Client: My target is the cell division protein ZapD from Pseudomonadota: MICYEHPLNERIRTLLRLEDLFNKIDFFSTKESASEHHASLIALFEILEITNRADIKSDLLQELERQKLLLEMLRKNPDVSEAALDSVLNDIKITFREMLDFPGKVGEHLRENEWLMAIKQRIGIPGGCCVFDLPSYHYWLNSDPIYRHADFNEWLSPFQPIRNAFRIVLLLLRKSGRTLRVVANQGVFQQTGSEYSAHMLRLNLSDQLPCVPEISANKYALNIRFLPTQTGQKNKIYEDDVVFEITFCNL

My starting design is a 66-residue minibinder: GKIDPFLKGLSDEEKKIFTKLIMNSLLFILIIFKKEGEGDDEELTDEEYDKWKKKFKKYFDKEILN

Here is the predicted structure of the unmutated complex.
Amino acid sequence: MICYEHPLNERIRTLLRLEDLFNKIDFFSTKESASEHHASLIALFEILEITNRADIKSDLLQELERQKLLLEMLRKNPDVSEAALDSVLNDIKITFREMLDFPGKVGEHLRENEWLMAIKQRIGIPGGCCVFDLPSYHYWLNSDPIYRHADFNEWLSPFQPIRNAFRIVLLLLRKSGRTLRVVANQGVFQQTGSEYSAHMLRLNLSDQLPCVPEISANKYALNIRFLPTQTGQKNKIYEDDVVFEITFCNL
Amino acid sequence: GKIDPFLKGLSDEEKKIFTKLIMNSLLFILIIFKKEGEGDDEELTDEEYDKWKKKFKKYFDKEILN
């Protein structure tokens, strides 16, 4: 099965992009090669760009507060596990406090690092990070990986409160939802009106089907077209019916 | 009711829409944190969802809207 997650609003889209980028950093920064650490820096600079243009801290604080208020409304419900509820409420409390204690804009510690910003400036230039462009960076890439790991740990640790926050939000989003087994008739699945109320879609397809979903959605309509995976083919719709699972995830 | 702070400044039509959305949000939270998970997958079928929704509607009307 292959899972395709599709955000239905800009806030969720941003959180999914941040999650993907932090996962890339976690994977590459723990390796040892210069090339893998260069890839990790590319992801780090993409995170810096996203956090610069979006008020992630405010959005996450609002969502954590919303979830706290909703969770507290369920405290007296006899079907709720009080222990599970208290555990997540405590996670929210700690994370909310860490976010408030974190002064200033997310990523400012990196923007103040002139050495990193010099590298960031050149990454957007084709071939811009050669030894003759950045000899200090070349030296760093040739240093013992243990020292580079320590640098990544230092650069990443100030992001930990933000990471904890969207981990909680995405966990709640992914765990709640209704899963439907549906059929796209001749590669097309369509739904209209507000009958689907979701912040994110999850599609599960067999990895044996040679097609991928193209999802187009707004508050009025959901359209999914399944496209063949053949190389060199333009936007043609898959000719057979596609059986798939769809989950409407909500906060 | 307990949801009034979420409804401030809304028209009567908007209040109906957001009340439904809030009820759905609370239902999903209940399903996540329910007692009846015997180590099973937390995924819901349509039948399980309808069961929980009917049961929760009573609680929502009594304890949250009032």
């Amino acid at each position: 099965m292959i899972c395709y997650e599709h955000p239905l609003n800009e806030r969720i889209r941003t959180l999914l992009r941040l999650e993907d980028l932090f996962n890339k950093i976690d994977f590459f920064s723990t390796k040892e090669s210069a090339s893998e650490h260069h890839a990790s820096l590319i992801a780090l600079f993409e995170i810096l760009e996203i956090t610069n243009r979006a008020d992630i801290k405010s959005d996450l604080l609002q969502e954590l507060e919303r979830q706290k208020l909703l969770l507290e409304m369920l405290r007296k419900n006899p079907d709720v596990s009080e222990a599970a509820l208290d555990s997540v409420l405590n996670d929210i409390k700690i994370t909310f406090r860490e976010m408030l204690d974190f002064p200033g804009k997310v990523g400012e510690h990196l923007r103040e690092n002139e050495w990193l910003m010099a590298i960031k400036q050149r990454i957007g230039i084709p071939g811009g990070c050669c030894v003759f462009d950045l000899p200090s960076y070349h030296y760093w890439l040739n240093s013992d990986p243990i020292y580079r790991h320590a640098d990544f740990n230092e650069w990443l640790s100030p992001f930990q409160p933000i990471r904890n926050a969207f981990r909680i939000v995405l966990l709640l989003l992914r765990k709640s939802g209704r899963t439907l087994r549906v059929v796209a008739n001749q590669g097309v699945f369509q739904q209209t009106g507000s009958e689907y109320s979701a912040h994110m879609l999850r599609l599960n397809l067999s990895d044996q089907l040679p097609c991928v979903p193209e999802i187009s959605a707004n508050k009025y309509a959901l359209n999914i077209r399944f496209l063949p995976t053949q190389t060199g083919q333009k936007n043609k719709i898959y000719e057979d019916d596609v059986v798939f699972e769809i989950t409407f995830c909500n906060l | 009711g307990k949801i009034d702070p979420f409804l401030k400044g809304l028209s009567d039509e908007e209040k109906k829409i957001f009340t439904k959305l809030i009820m759905n949000s609370l239902l999903f939270i209940l399903i996540i944190f329910k007692k009846e998970g015997e180590g099973d997958d937390e995924e819901l079928t349509d039948e399980e969802y309808d069961k929980w929704k009917k049961k929760f509607k009573k609680y929502f009307d009594k304890e949250i809207l009032n």

Where does it sit?

Consultant: It covers a hydrophobic patch around the target's Leu70, Met73 and Leu74, the loop from Lys76 to Ser81, and the helix after it. It also reaches the more polar target stretch from Lys175 to Arg178. Every structure and outcome here is computed, and none is measured.

Client: The first mutant changes the binder's phenylalanine 28 to asparagine. Phe28, in helix 2, rests against the target's Ser176 and Gly177. Which is predicted to bind more tightly, the mutant or the start?

Consultant: The mutant, which becomes the working design. Asn28 still touches the target's Ser176, though not Gly177. A smaller, polar side chain probably suits this polar edge better than a large ring.

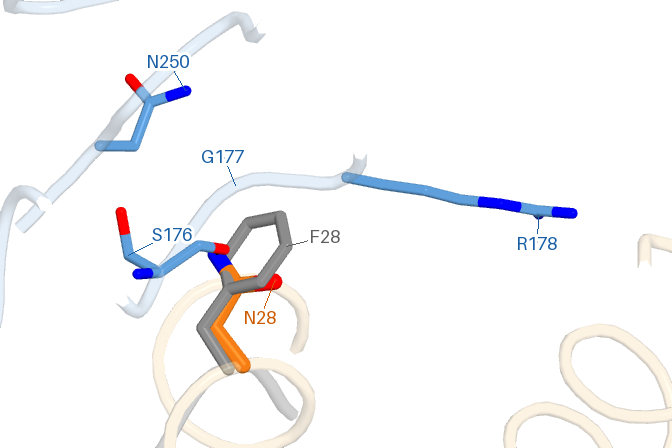
Phenylalanine 28 to asparagine, with the old side chain gray, the new one orange, and the target's Ser176, Gly177, Arg178 and Asn250 blue. Each close-up shows one of several predicted models, with close polar atoms joined by dashes; the description keeps to bonds found in a majority of the models.

Client: Next is phenylalanine 33 to serine. This helix 2 ring nestles among the target's Leu71, Ala84, Leu85, Val88 and Leu172. Does the mutation help or hurt predicted binding?

Consultant: It hurts badly. The mutant cannot be placed reliably on the target, so there are no contacts to interpret. Serine is presumably too small and polar for that hydrophobic pocket.

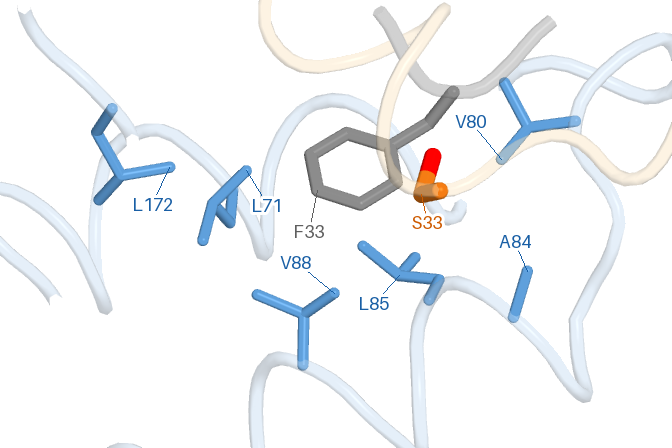
Phenylalanine 33 to serine, with the target's Leu71, Ala84, Leu85, Val88 and Leu172.

Client: Take threonine 45 to aspartate together with tryptophan 52 to asparagine. The binder's Thr45, in a loop, has no lasting target contact, while its Trp52, in helix 3, lies against the target's Asp79. True or false: the pair is expected to cost some binding.

Consultant: True, predicted binding drops. Neither new residue keeps in contact with the target. Losing the ring against the target's loop is a plausible cause, but the two mutations cannot be separated.

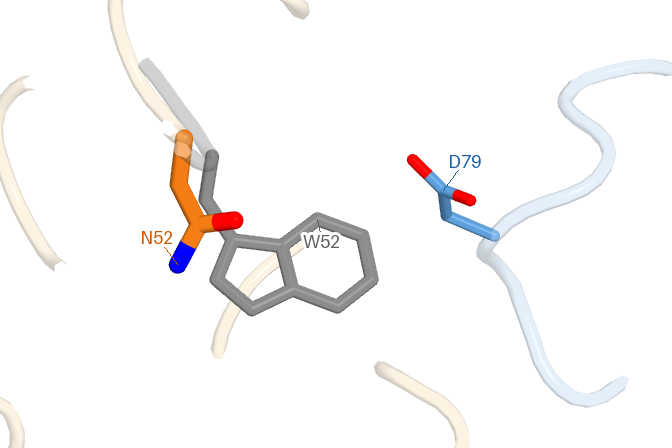
Tryptophan 52 to asparagine, beside the target's Asp79.

Client: Now phenylalanine 33 to leucine with tyrosine 49 to valine. The binder's Phe33 fills that hydrophobic pocket, and its Tyr49, in helix 3, leans on the target's Arg178. Which binds more tightly, this mutant or the working design?

Consultant: The working design, by a wide predicted margin. Leu33 touches the target's Leu71, Val80 and Leu85, and Val49 still meets Arg178, but the binder's Lys35 loses its hydrogen bonds to the target's loop. Either smaller side chain might loosen the fit.

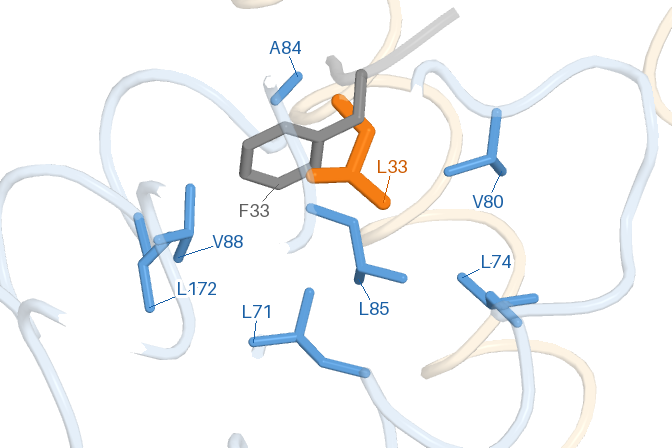
Phenylalanine 33 to leucine, with target residues including Leu71, Val80, Ala84 and Leu85.

Client: Does asparagine 28 to serine help or hurt? The binder's Asn28 touches the target's Ser176.

Consultant: Neither: predicted binding is about the same, and Asn28 stays. Ser28 only grazes the target's Ser176 and Asn250, which suggests that this position can do without close packing.

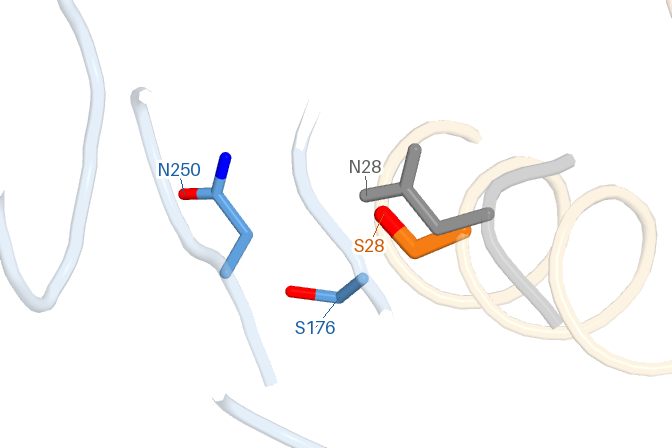
Asparagine 28 to serine, near the target's Ser176 and Asn250.

Client: The binder's Tyr59, in helix 3, rests on the target's Asn77 and hydrogen-bonds to its backbone. True or false: tyrosine 59 to leucine would cost some binding.

Consultant: True, modelled binding weakens. Leu59 only brushes that asparagine, and the binder's Leu30 loses touch with the target's Asp79. Leucine is shorter and has no hydroxyl for the hydrogen bond, which may account for the loss.

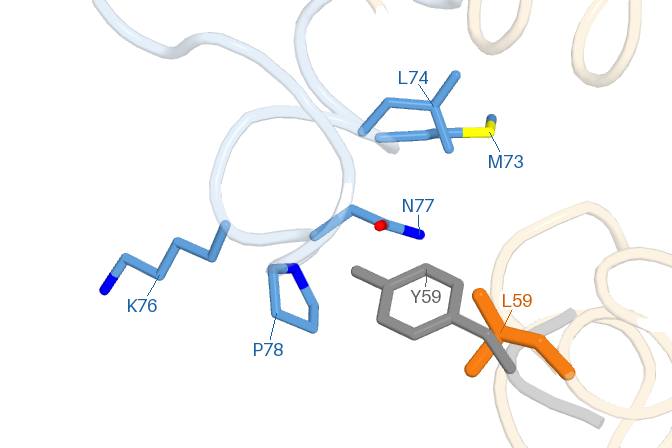
Tyrosine 59 to leucine, with the target's Met73, Leu74, Lys76, Asn77 and Pro78.

Client: Then compare tyrosine 59 to arginine with the working design, where the ring meets the target's Asn77. Which binds more tightly?

Consultant: The working design is predicted to. Arg59 lies against the target's Pro78 instead, and the hydrogen bond is gone. Length and hydrogen-bond donors seem insufficient; tyrosine's rigid ring probably holds its donor where the backbone can accept it.

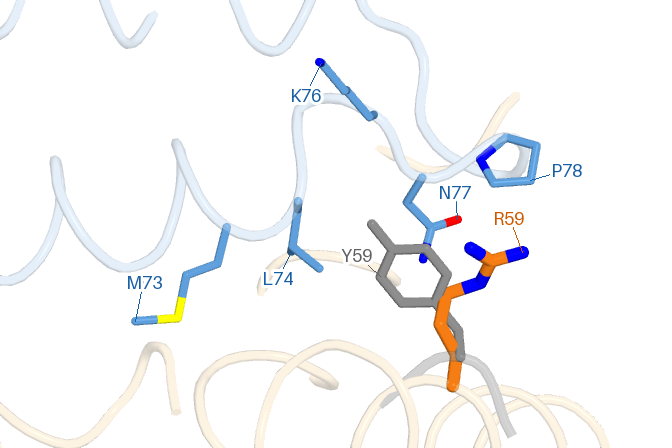
Tyrosine 59 to arginine, with the target's Met73, Leu74, Lys76, Asn77 and Pro78.

Client: The binder's Leu26, in helix 2, sits against the target's Leu70, Met73 and Leu74. Say whether leucine 26 to tryptophan hurts or helps.

Consultant: It hurts predicted binding. Trp26 keeps the target's Leu70 and Met73 but loses Leu74, and the binder's Ile3 and Ile29 give up hydrophobic contacts too. The ring is probably too bulky to let the helices settle together.

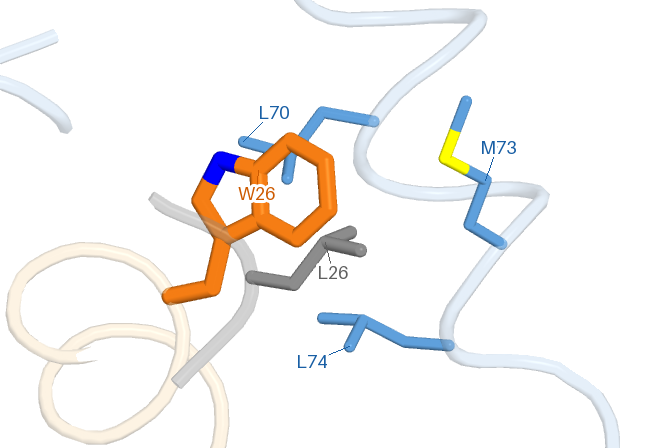
Leucine 26 to tryptophan, with the target's Leu70, Met73 and Leu74.

Client: Consider phenylalanine 33 to leucine with glycine 37 to alanine, both in helix 2. Phe33 occupies the pocket by the target's Ala84, and Gly37 has no stable target contact. True or false: this would cost some binding.

Consultant: False; predicted binding rises greatly, and this becomes the working design. The binder shifts, with Leu33 against the target's Ala84 and Ala37 just reaching Ser81 and Ala84. The binder's Phe6 adds contacts with the target's Arg66 and Leu70, and its Ile17 meets the target's Ser194. Alanine may steady the helix, being a better helix former than glycine. Still, neither mutation appears alone, and Leu33 fares poorly alongside Val49, so the credit belongs to the pair.

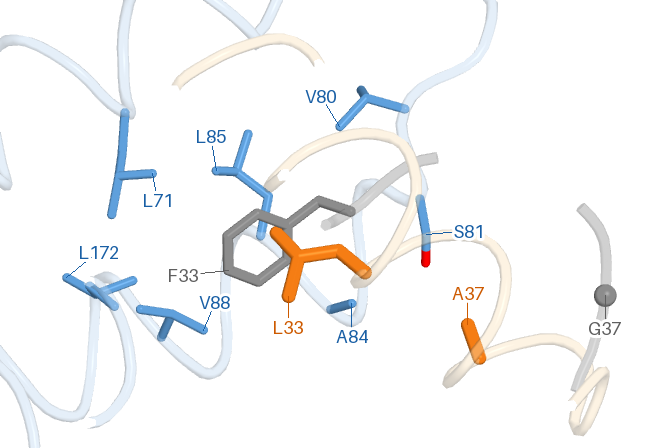
Phenylalanine 33 to leucine and glycine 37 to alanine, with target residues including Ser81, Ala84 and Leu85.

Client: Next is isoleucine 22 to aspartate, in helix 2. Ile22 only skims the target's Arg66 and Leu70. Which binds more tightly, the mutant or the new working design?

Consultant: The working design, and by far in the prediction. Asp22 makes no lasting contact, even with the arginine nearby, and the binder's Lys2 and Ile3 leave the target's Met73. A charge beside a hydrophobic patch is likely costly, however light the original contact.

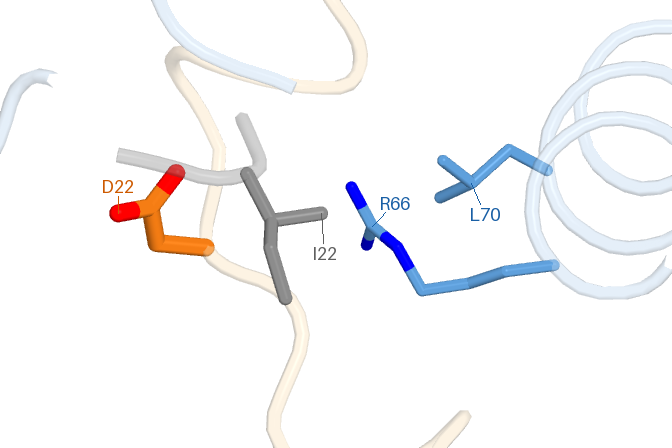
Isoleucine 22 to aspartate, near the target's Arg66 and Leu70.

Client: The binder's Asp46, in helix 3, forms a salt bridge with the target's Arg178. Does aspartate 46 to glutamine help or hurt?

Consultant: Neither; computed binding is about level, so Asp46 stays. Gln46 hydrogen-bonds to the same arginine, so a neutral polar partner seems to serve about as well as a charged one.

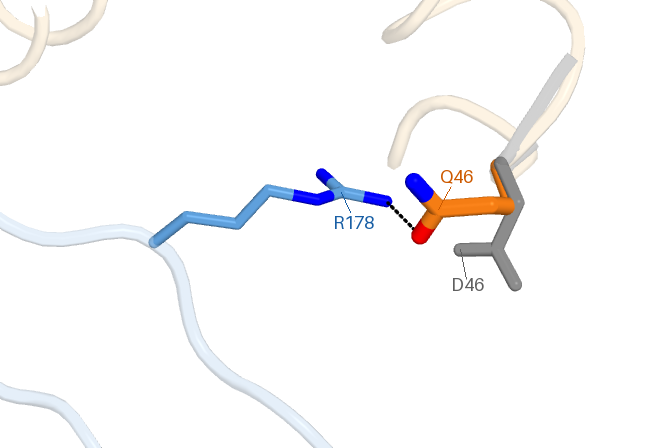
Aspartate 46 to glutamine, beside the target's Arg178.

Client: The binder's Phe6, in helix 1, lies across the target's Arg66, Leu69, Leu70 and Met73. True or false: phenylalanine 6 to histidine would cost some binding.

Consultant: True, and the predicted loss is large. His6 has no steady hold on the target, and the binder moves, taking its Ile17 away from the target's Ser194. The smaller, more polar ring is probably a poor cover for that hydrophobic surface.

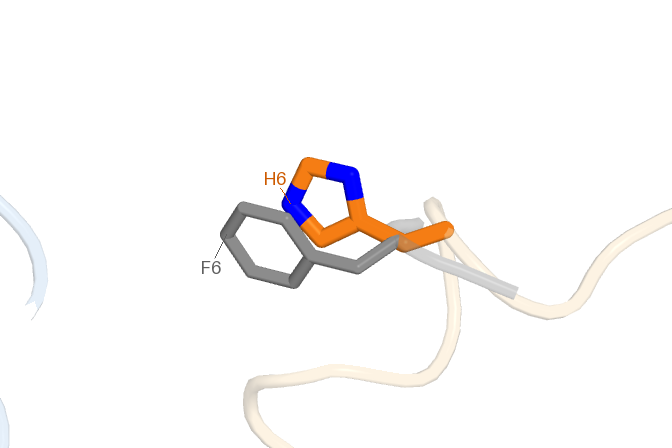
Phenylalanine 6 to histidine, with the old binder laid onto the new pose and no target residue close enough to draw.

Client: How about glutamate 36 to tyrosine? Glu36, in helix 2, forms a salt bridge with the target's Lys175. Does the mutant or the working design bind more tightly?

Consultant: The working design is expected to bind far more tightly. Tyr36 reaches the target's Ala84 and Val88 and hydrogen-bonds to Ser87, but the salt bridge goes, and the binder shifts off the target's Ser194 and Asn250. The new contacts apparently cannot repay those losses.

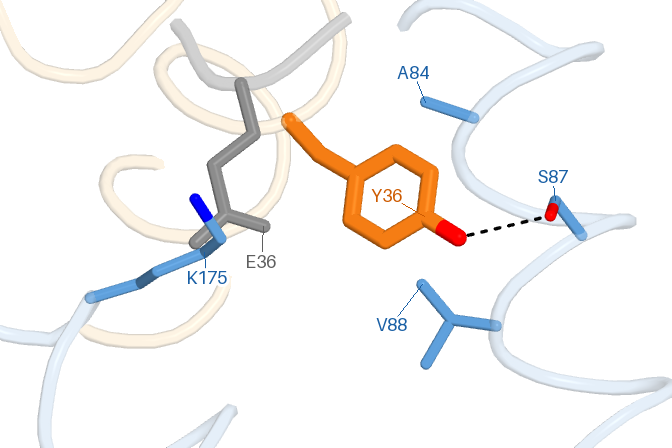
Glutamate 36 to tyrosine, with the old binder laid onto the new pose, near the target's Ala84, Ser87, Val88 and Lys175.

Client: The binder's Leu33 touches the target's Ala84. Does leucine 33 to histidine help or hurt?

Consultant: It hurts predicted binding severely, and no trustworthy arrangement of the complex emerges. As with serine here, the likely trouble is a polar group facing hydrophobic target residues.

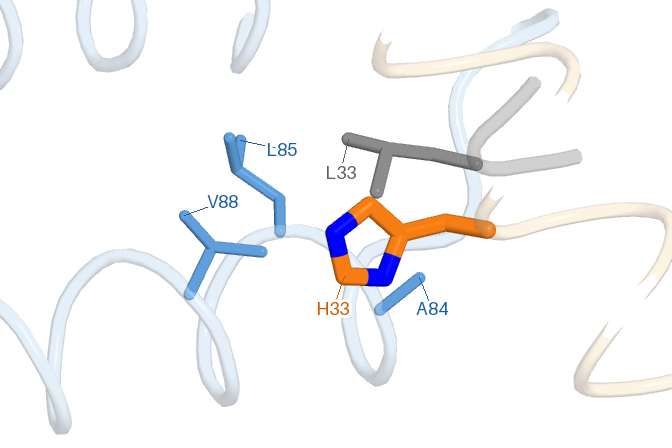
Leucine 33 to histidine, with the target's Ala84, Leu85 and Val88.

Client: Take asparagine 28 to glycine with tyrosine 49 to tryptophan. Asn28 now touches the target's Ser176 and Gly177 and hydrogen-bonds to the Ser176 backbone, while Tyr49 rests on the target's Arg178. True or false: the pair would cost some binding.

Consultant: True, modelled binding falls sharply. Gly28 loses the hydrogen bond and scarcely reaches the target's Lys175 and Ser176, while Trp49 stays on the arginine. Glycine may loosen the helix, or tryptophan may crowd its neighbours; this mutant cannot tell us which.

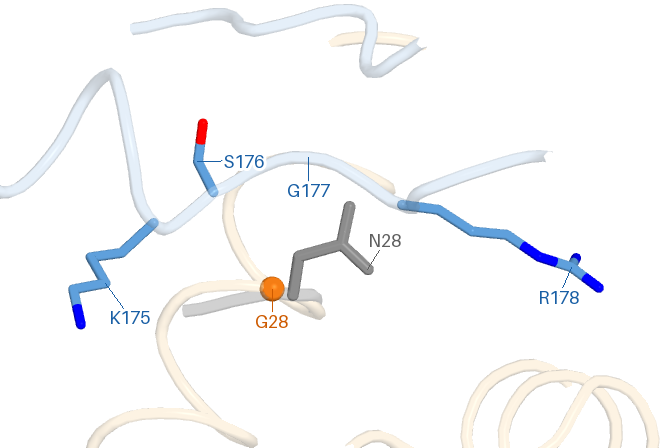
Asparagine 28 to glycine, with the target's Lys175, Ser176, Gly177 and Arg178.

Client: Compare tyrosine 49 to glutamate with the working design, whose ring lies on the target's Arg178. Which binds more tightly?

Consultant: The working design, by a large predicted margin. Glu49 keeps that contact and adds a salt bridge, yet the binder shifts and its Phe6 loses the target's Arg66 and Leu69. The local contacts do not explain the drop; perhaps tyrosine helps set the whole binder's orientation.

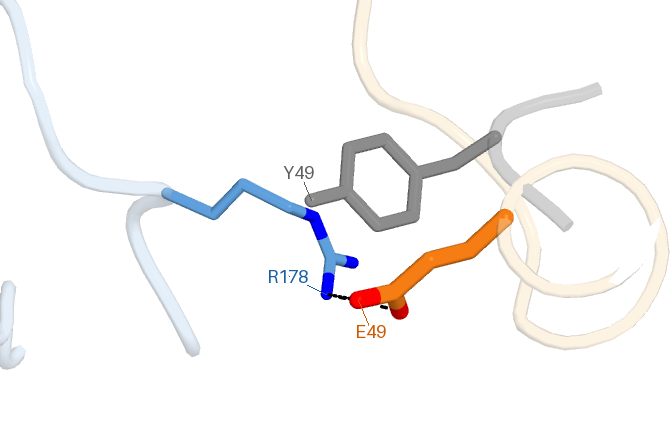
Tyrosine 49 to glutamate, beside the target's Arg178.

Client: Which design is best overall?

Consultant: The one carrying phenylalanine 28 to asparagine, phenylalanine 33 to leucine and glycine 37 to alanine. It is predicted to bind far better than the start, with a confidently modelled interface.

Its sequence is: GKIDPFLKGLSDEEKKIFTKLIMNSLLNILIILKKEAEGDDEELTDEEYDKWKKKFKKYFDKEILN

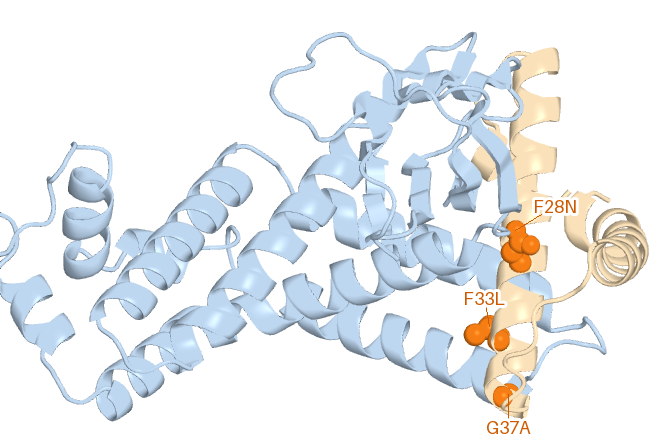
The whole final complex, with the target pale blue, the binder pale orange and the side chains that differ from the start as orange spheres.

Client: So what does this target want from a binder?

Consultant: The predictions favor well-fitted hydrophobic side chains along the target helix from Arg66 to Leu74: phenylalanine at binder position 6, isoleucine at 22 and leucine at 26. Near the target's Ala84, they favor a hydrophobic residue at binder position 33, best as leucine paired with alanine at 37.

Around that core, they favor the binder's Tyr59 hydrogen-bonding to the target's loop, its Glu36 pairing with the target's Lys175, and its Tyr49 on the target's Arg178. Trp52 is probably worth keeping too, though it changes only in a double mutant. There is more freedom at binder position 28, which takes asparagine or serine, and at 46, which takes aspartate or glutamine.

They disfavor polar or charged replacements at binder positions 6, 22 and 33, extra bulk at 26, and leucine or arginine at 59. They also warn against judging a mutation by its local contacts alone: tyrosine at 36 and glutamate at 49 each make new ones, yet the binder shifts and predicted binding falls steeply.